The target is the ribosomal subunit interface protein from Bradyrhizobium: MLIDVRTDGNVEAGEQLSQDVKASLHAVLHRYEDQVRRIDVQLSDAVSHKPSHDDKSCKIEVHRDGGEPIVAAHQDSFMEQAVRGAVHKLKRALDHAFGKEAVSDQLRDHR

The starting design is a 76-residue minibinder: MLISQQIRNVTEIIALRKVNTEIATDAHNDLRRDGDSRGSLRAYWSNVEELKRSLKRAQARRRALKAQYARNGGDQ

Predicted complex (target, then binder):
Amino acid sequence: MLIDVRTDGNVEAGEQLSQDVKASLHAVLHRYEDQVRRIDVQLSDAVSHKPSHDDKSCKIEVHRDGGEPIVAAHQDSFMEQAVRGAVHKLKRALDHAFGKEAVSDQLRDHR
Amino acid sequence: MLISQQIRNVTEIIALRKVNTEIATDAHNDLRRDGDSRGSLRAYWSNVEELKRSLKRAQARRRALKAQYARNGGDQ
């Protein structure tokens, strides 16, 4: 499972932020790693003129075999909240596509 | 890099590591609840423990930076 983290705008924490985002995604995606080929993360900080604006952005694209990418994105006033929101949205989408469907398959005919 | 900027950067890392610890704990608990078909539960818990240690290191670094900032009377 390949994770690529890219930063944009005024994101200055660089390598440490990138490593911490990868750790967050490994925690969520480990149970799905056989179904996920590549994860692309874009972290952005638009020109920050006012602290009250949601100018931090995290977009996560999960690429899998044969299907459309699963995409989650969130904007917030703090980067960690943008990451948290995007990861929570992604977790729900993955659980629906893979994890919840696997549990639901226990209640349905196995194939 | 200015001390005040280093404090801001590590504060962001601390906040993210708190989020990561929450996410990893939830993932571990979900695996335990849903059934550990791959035998991965120990690895998930080891990751939670590593994230907790990493958070503590960042918090200690921030305390050290704040002490330095106070000693210097600011960014010097």

The site lies mainly on two helical stretches of the target, Q16 to R31 and M79 to K91, with E12 on a loop. It mixes nonpolar residues, such as L17, V21, V28 and V87, with polar and charged ones, such as D20, S24, H30 and R84.

Every structure and change in binding here is computed, and none is measured. Each step makes one replacement in the parent, the best design so far.

## Step 1: I23A

Problem: Is I23A, in binder helix 1, predicted to give a stronger binder, a weaker binder or no change?

Solution: A weaker binder, so I23 stays. Neither design can be placed reliably on the target, leaving no contacts to explain the result. Chemically, alanine offers much less nonpolar surface than isoleucine.

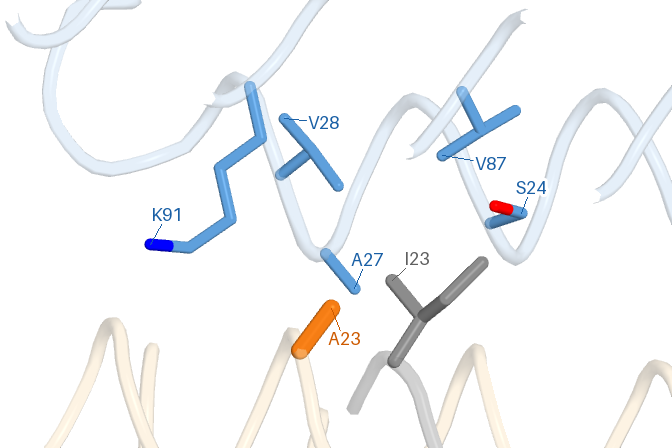
I23A, with the old side chain gray, the new one orange, and target S24, A27, V28, V87 and K91 blue. Here and below, any dashes link polar atoms that lie close in one sampled model; the discussion ignores those that don't recur across predictions.

## Step 2: I13F

Problem: Does I13F, in helix 1, make a better predicted binder?

Solution: Yes, and it becomes the parent. The binder now has a credible pose, with F13 resting against target Q16. The broad ring may help this previously unsettled design find a position.

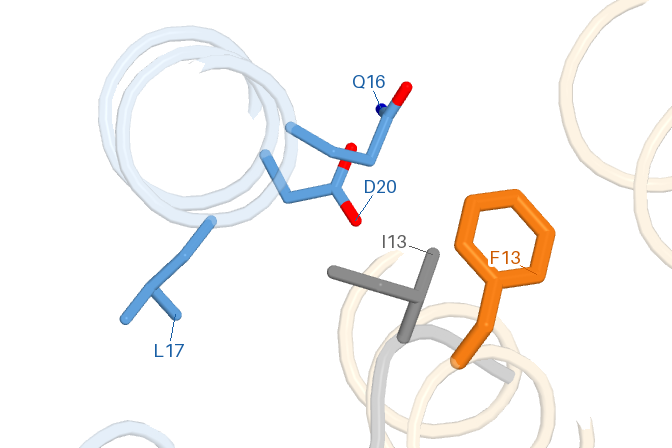
I13F beside target Q16, L17 and D20.

## Step 3: I23F

Problem: What is I23F, in helix 1, likely to do to binding?

Solution: It is predicted to diminish it, so the parent stands. Binder I23 lies against target S24 and V87, while phenylalanine leaves the pose uncertain. Since alanine also loses, this position seems to need a nonpolar side chain of intermediate size.

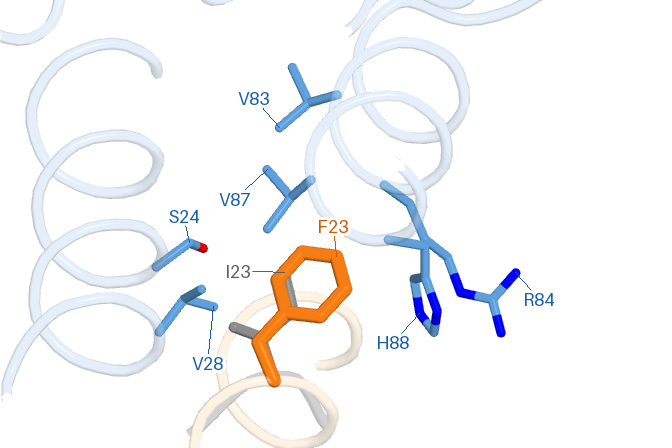
I23F among target S24, V28, V83, R84 and V87.

## Step 4: A24L

Problem: Where does A24L, in helix 1, belong: stronger, weaker or unchanged?

Solution: Predicted binding is weaker, and alanine stays. Binder A24 only grazes target A27, and with leucine no dependable pose emerges. There may be too little room for a larger side chain.

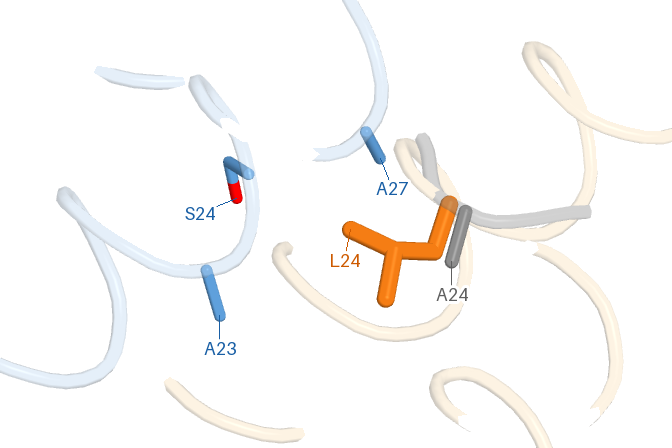
A24L near target A23, S24 and A27.

## Step 5: N20L

Problem: Does N20L, in helix 1, improve predicted binding?

Solution: Yes, greatly, and it is carried forward. Binder N20 hydrogen-bonds to target D20 and S24. Leucine instead nestles against target D20, V21 and S24, with its backbone hydrogen-bonding to that serine.

The pose shifts, bringing binder L16, R17 and A27 against target V83, D20 and V28, respectively. Binder F13 leaves target Q16, binder E22 stops packing against target R84, and binder R33 moves away from the like charge of target K100. Burying leucine probably costs less than stripping water from asparagine, and the new pose may add to the gain.

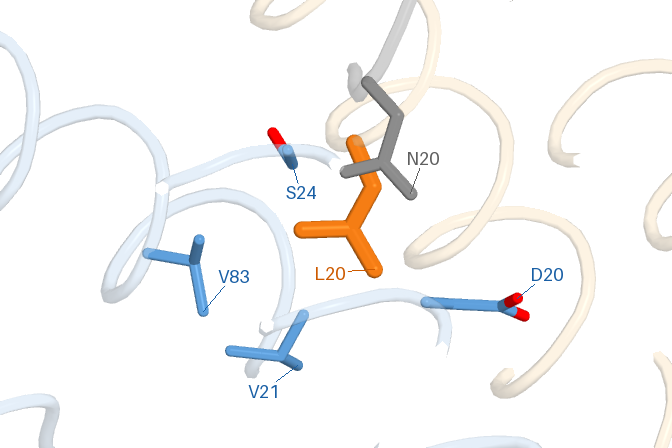
N20L with target D20, V21, S24 and V83.

## Step 6: A27I

Problem: How is A27I, in helix 1, likely to affect binding?

Solution: It is predicted to diminish it sharply, and is dropped. Binder A27 fits against target A27 and V28, whereas the isoleucine variant has no reliable placement. The helices probably approach too closely here for a branched side chain.

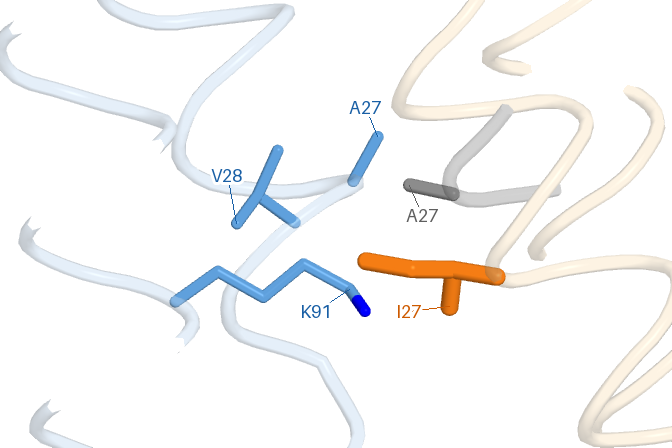
A27I beside target A27, V28 and K91.

## Step 7: V19D

Problem: Which bin fits V19D, in helix 1: stronger, weaker or no change?

Solution: Much weaker, by prediction, so valine stays. Binder V19 leans on target E80 and R84, and with aspartate the pose becomes uncertain. Valine likely covers the carbon portions of those side chains, while aspartate would bring a negative charge near the glutamate.

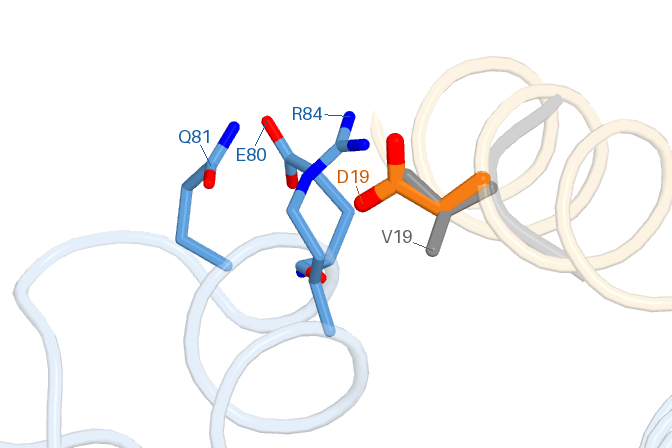
V19D laid onto the parent's pose, with target E80, Q81 and R84.

## Step 8: L51S

Problem: Does L51S, in binder helix 2, make a better binder?

Solution: No, a worse one is predicted, and leucine stays. Binder L51 covers target D20 and A23, but serine makes no lasting contact, and binder L20 also loses its packing against target S24. Serine appears too short and polar to support this patch.

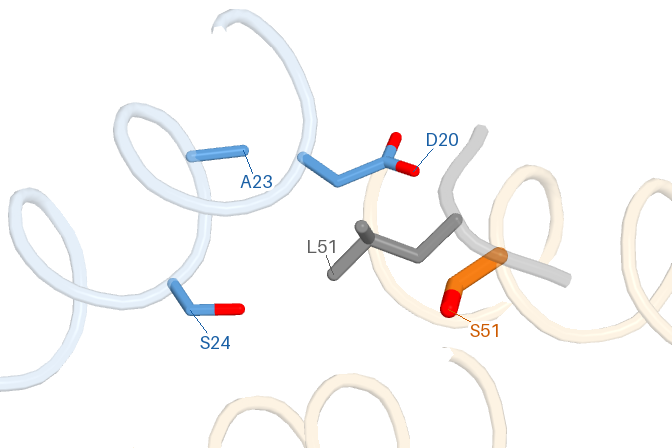
L51S near target D20, A23 and S24.

## Step 9: R57W

Problem: What is R57W, in helix 2, expected to do to binding?

Solution: The prediction is enhanced binding, making this the parent. Binder R57 only brushes target Q16, and tryptophan has no steady partner. Elsewhere, binder L31 gains contact with target A27, while binder Y44 loses a hydrogen bond to target H26. These contacts do not clearly explain the gain.

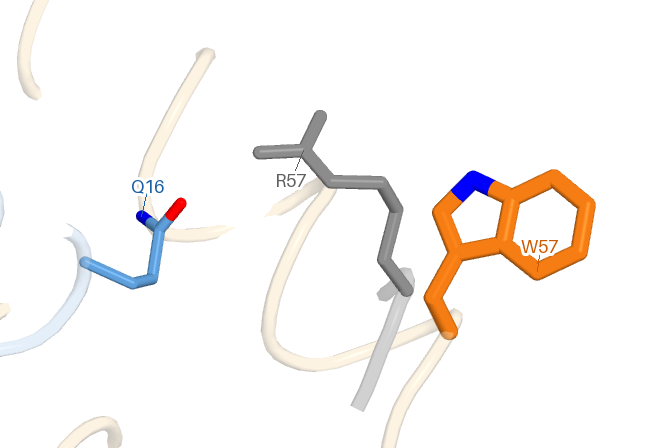
R57W with target Q16.

## Step 10: A27Q

Problem: Does A27Q, in helix 1, count as stronger, weaker or unchanged?

Solution: Predicted binding is far weaker, so alanine remains. Glutamine touches target A27 and V28 as alanine does, but binder L31 loses contact with target A27. Both a polar and a nonpolar enlargement fare badly, which points to size as the difficulty.

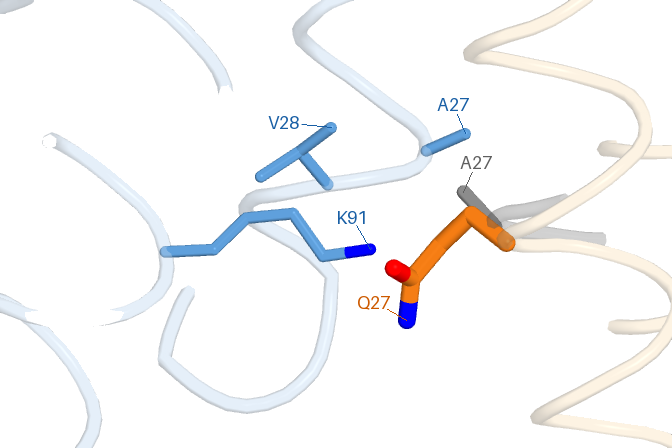
A27Q beside target A27, V28 and K91.

## Step 11: Y44R

Problem: Is the binder any better with Y44R, in helix 2?

Solution: No, predicted binding is about the same, and the parent stays. Arginine keeps tyrosine's packing against target A27 and H30, but loses its contact with target H26 and hydrogen bond to H30. Binder S40 and L51 gain contacts while binder I23 and L31 lose some, so the changes may cancel.

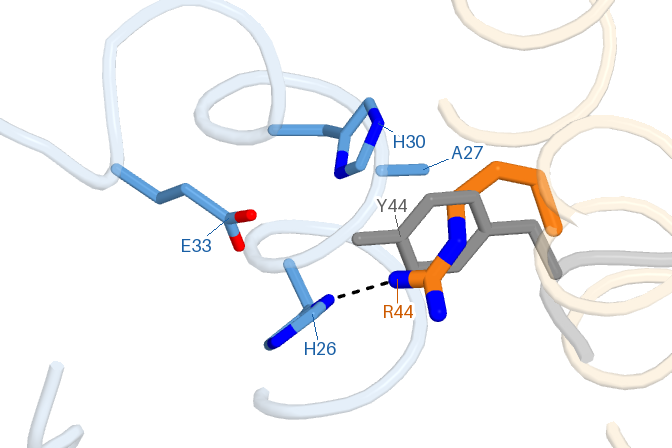
Y44R among target H26, A27, H30 and E33.

## Step 12: R17V

Problem: What effect is R17V, in helix 1, likely to have on binding?

Solution: It is predicted to enhance it, and is kept. Binder R17 forms a salt bridge with target D20, which valine hardly reaches. However, binder F13 and L16 now meet target L17, and binder L51 meets target A23, although binder I23, L31 and Y44 lose some packing. The new nonpolar contacts may be worth more than the salt bridge.

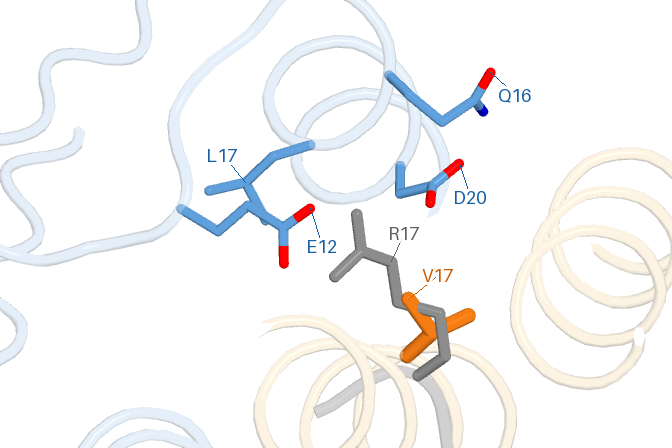
R17V with target E12, Q16, L17 and D20.

## Step 13: R38G

Problem: Is binding with R38G, in helix 2, stronger, weaker or unchanged?

Solution: Essentially unchanged in the prediction, so arginine stays. Glycine gives up salt bridges to target E33 and D34, while binder N47 gains contact with target H26. Those bridges seem to add little, perhaps because water competes for the charges.

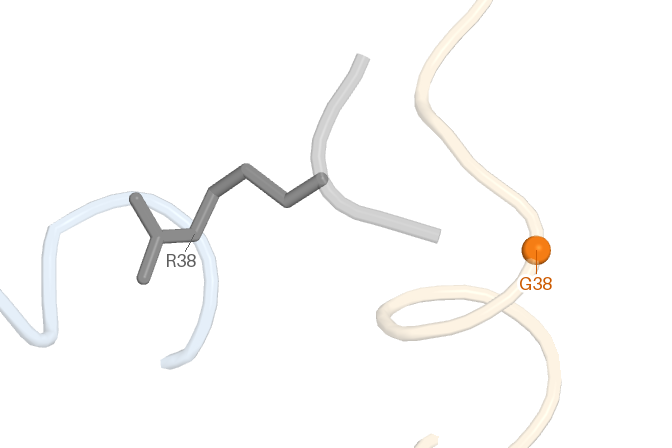
R38G, with the old binder laid onto the new pose and no target residue close enough to draw.

## Step 14: Y44T

Problem: Does Y44T, in helix 2, give a better predicted binder?

Solution: Yes, and it becomes the parent. Threonine still sits against target A27 and H30, though tyrosine's hydrogen bond to the backbone of target A27 disappears. Binder L31 now reaches target R31, and binder N47 reaches target A27. A side chain shorter than tyrosine or arginine may let its neighbors approach.

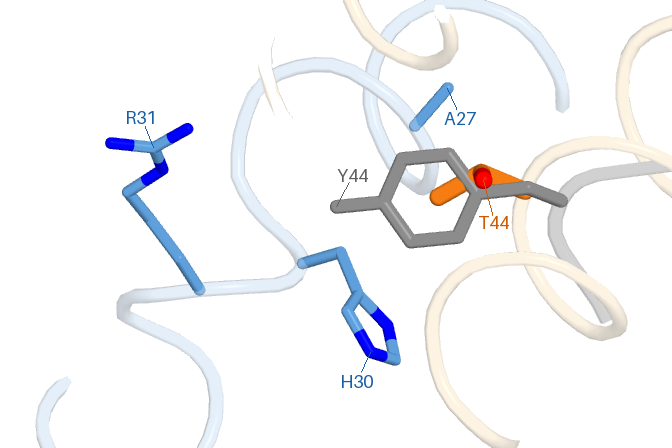
Y44T beside target A27, H30 and R31.

## Step 15: F13V

Problem: What is F13V, in helix 1, likely to do to binding?

Solution: Next to nothing is predicted, and F13 stays. The ring touches target Q16 and L17, whereas valine holds no stable contact. Phenylalanine's earlier advantage may matter less now that other positions support the pose.

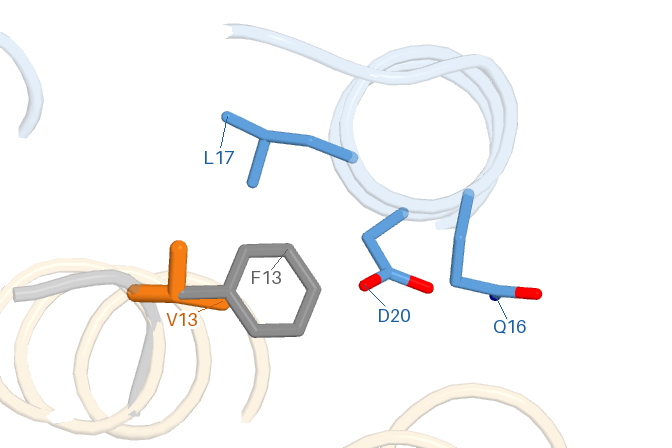
F13V near target Q16, L17 and D20.

## Step 16: A43S

Problem: How does A43S, in helix 2, sort: stronger, weaker or no change?

Solution: No real change is predicted, so the parent stands. Alanine and serine both merely skim target H30, suggesting a peripheral position. Binder L31 loses contact with that histidine at no evident cost.

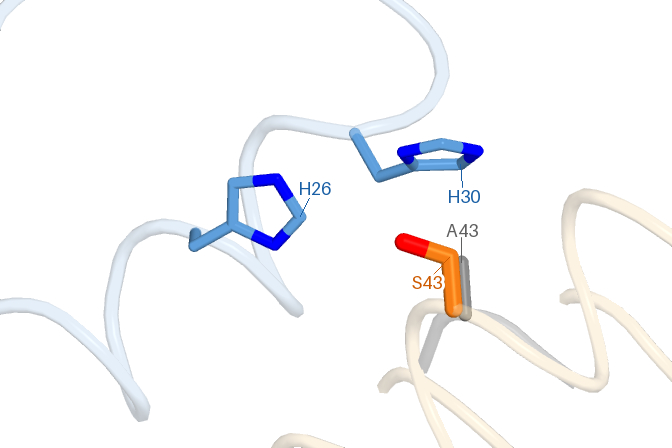
A43S with target H26 and H30.

## Step 17: N47K

Problem: Does N47K, in helix 2, improve the binder?

Solution: No, its predicted binding is much the same, and it is not kept. Asparagine lies against target A23 and A27, and lysine against target A23 and H26, while binder N9 loses its hydrogen bond to target E12. Lysine seems to trade one modest contact for another.

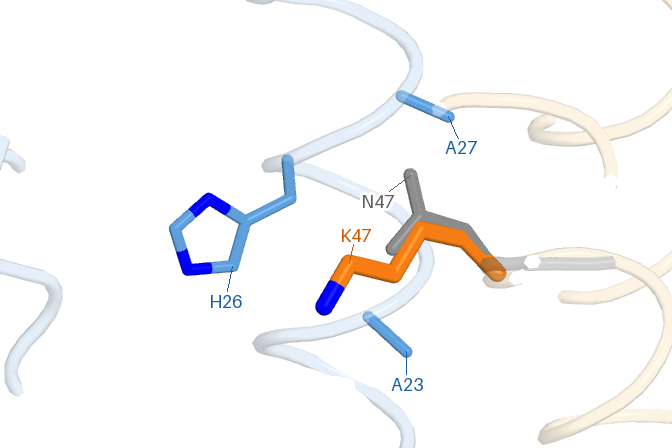
N47K beside target A23, H26 and A27.

## Step 18: N47S

Problem: How is N47S, in helix 2, expected to affect binding?

Solution: Hardly at all, by prediction, so asparagine remains. Serine keeps contact with target A23 and hydrogen-bonds to its backbone, but no longer reaches target A27, and binder L31 parts from target H30. The position appears to tolerate polar side chains of varied length.

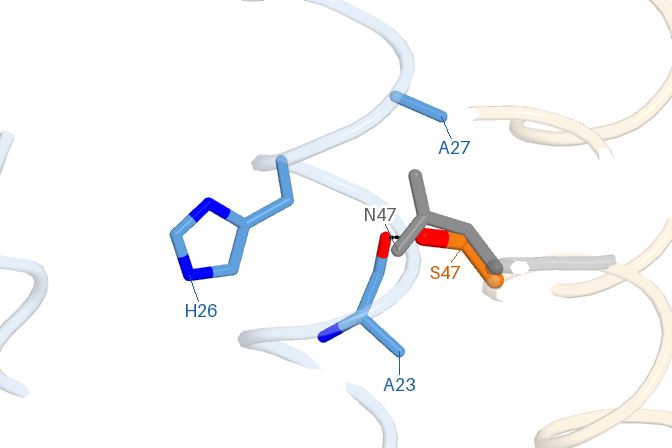
N47S near target A23, H26 and A27.

## The design and its target

The best design carries I13F+R17V+N20L+Y44T+R57W and is predicted to bind far better than the start, with a confidently modelled interface: MLISQQIRNVTEFIALVKVLTEIATDAHNDLRRDGDSRGSLRATWSNVEELKRSLKWAQARRRALKAQYARNGGDQ

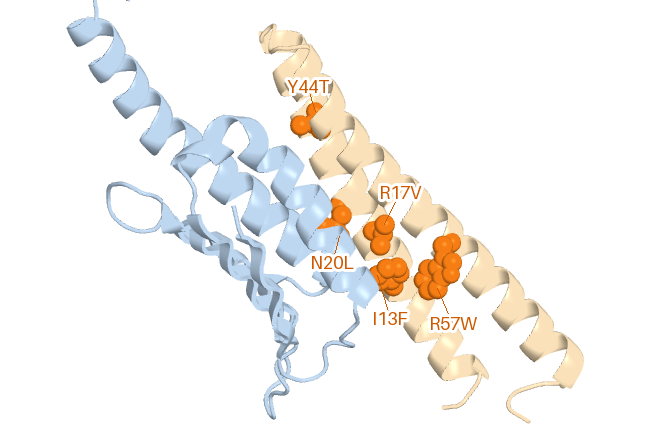
The whole final complex, with the target pale blue, the binder pale orange and side chains that differ from the start as orange spheres.

The predictions favor a nonpolar face on binder helix 1. Binder L20, the source of the largest gain, meets target D20, V21 and S24. Around it, binder L16 covers target L17 and V83, binder V19 lies on target E80 and R84, and binder I23 meets target V87. On helix 2, they favor leucine at 51 and compact threonine at 44. Binder V17 and W57 help despite little direct contact, and F13 helps early but later proves replaceable.

Polar contacts border this face. Binder E22, D30 and D34 form salt bridges with target R84, K91 and R31, respectively, and binder N9, S40 and S54 add hydrogen bonds, though no step tests these residues. Binder positions 38, 43 and 47 tolerate the replacements tried.

The predictions argue against enlarging binder A24 or especially A27, shrinking or enlarging I23, putting aspartate at 19, or using a small polar residue at 20 or 51. They favor medium-sized nonpolar side chains at the center of the interface, with alanine where space appears tight.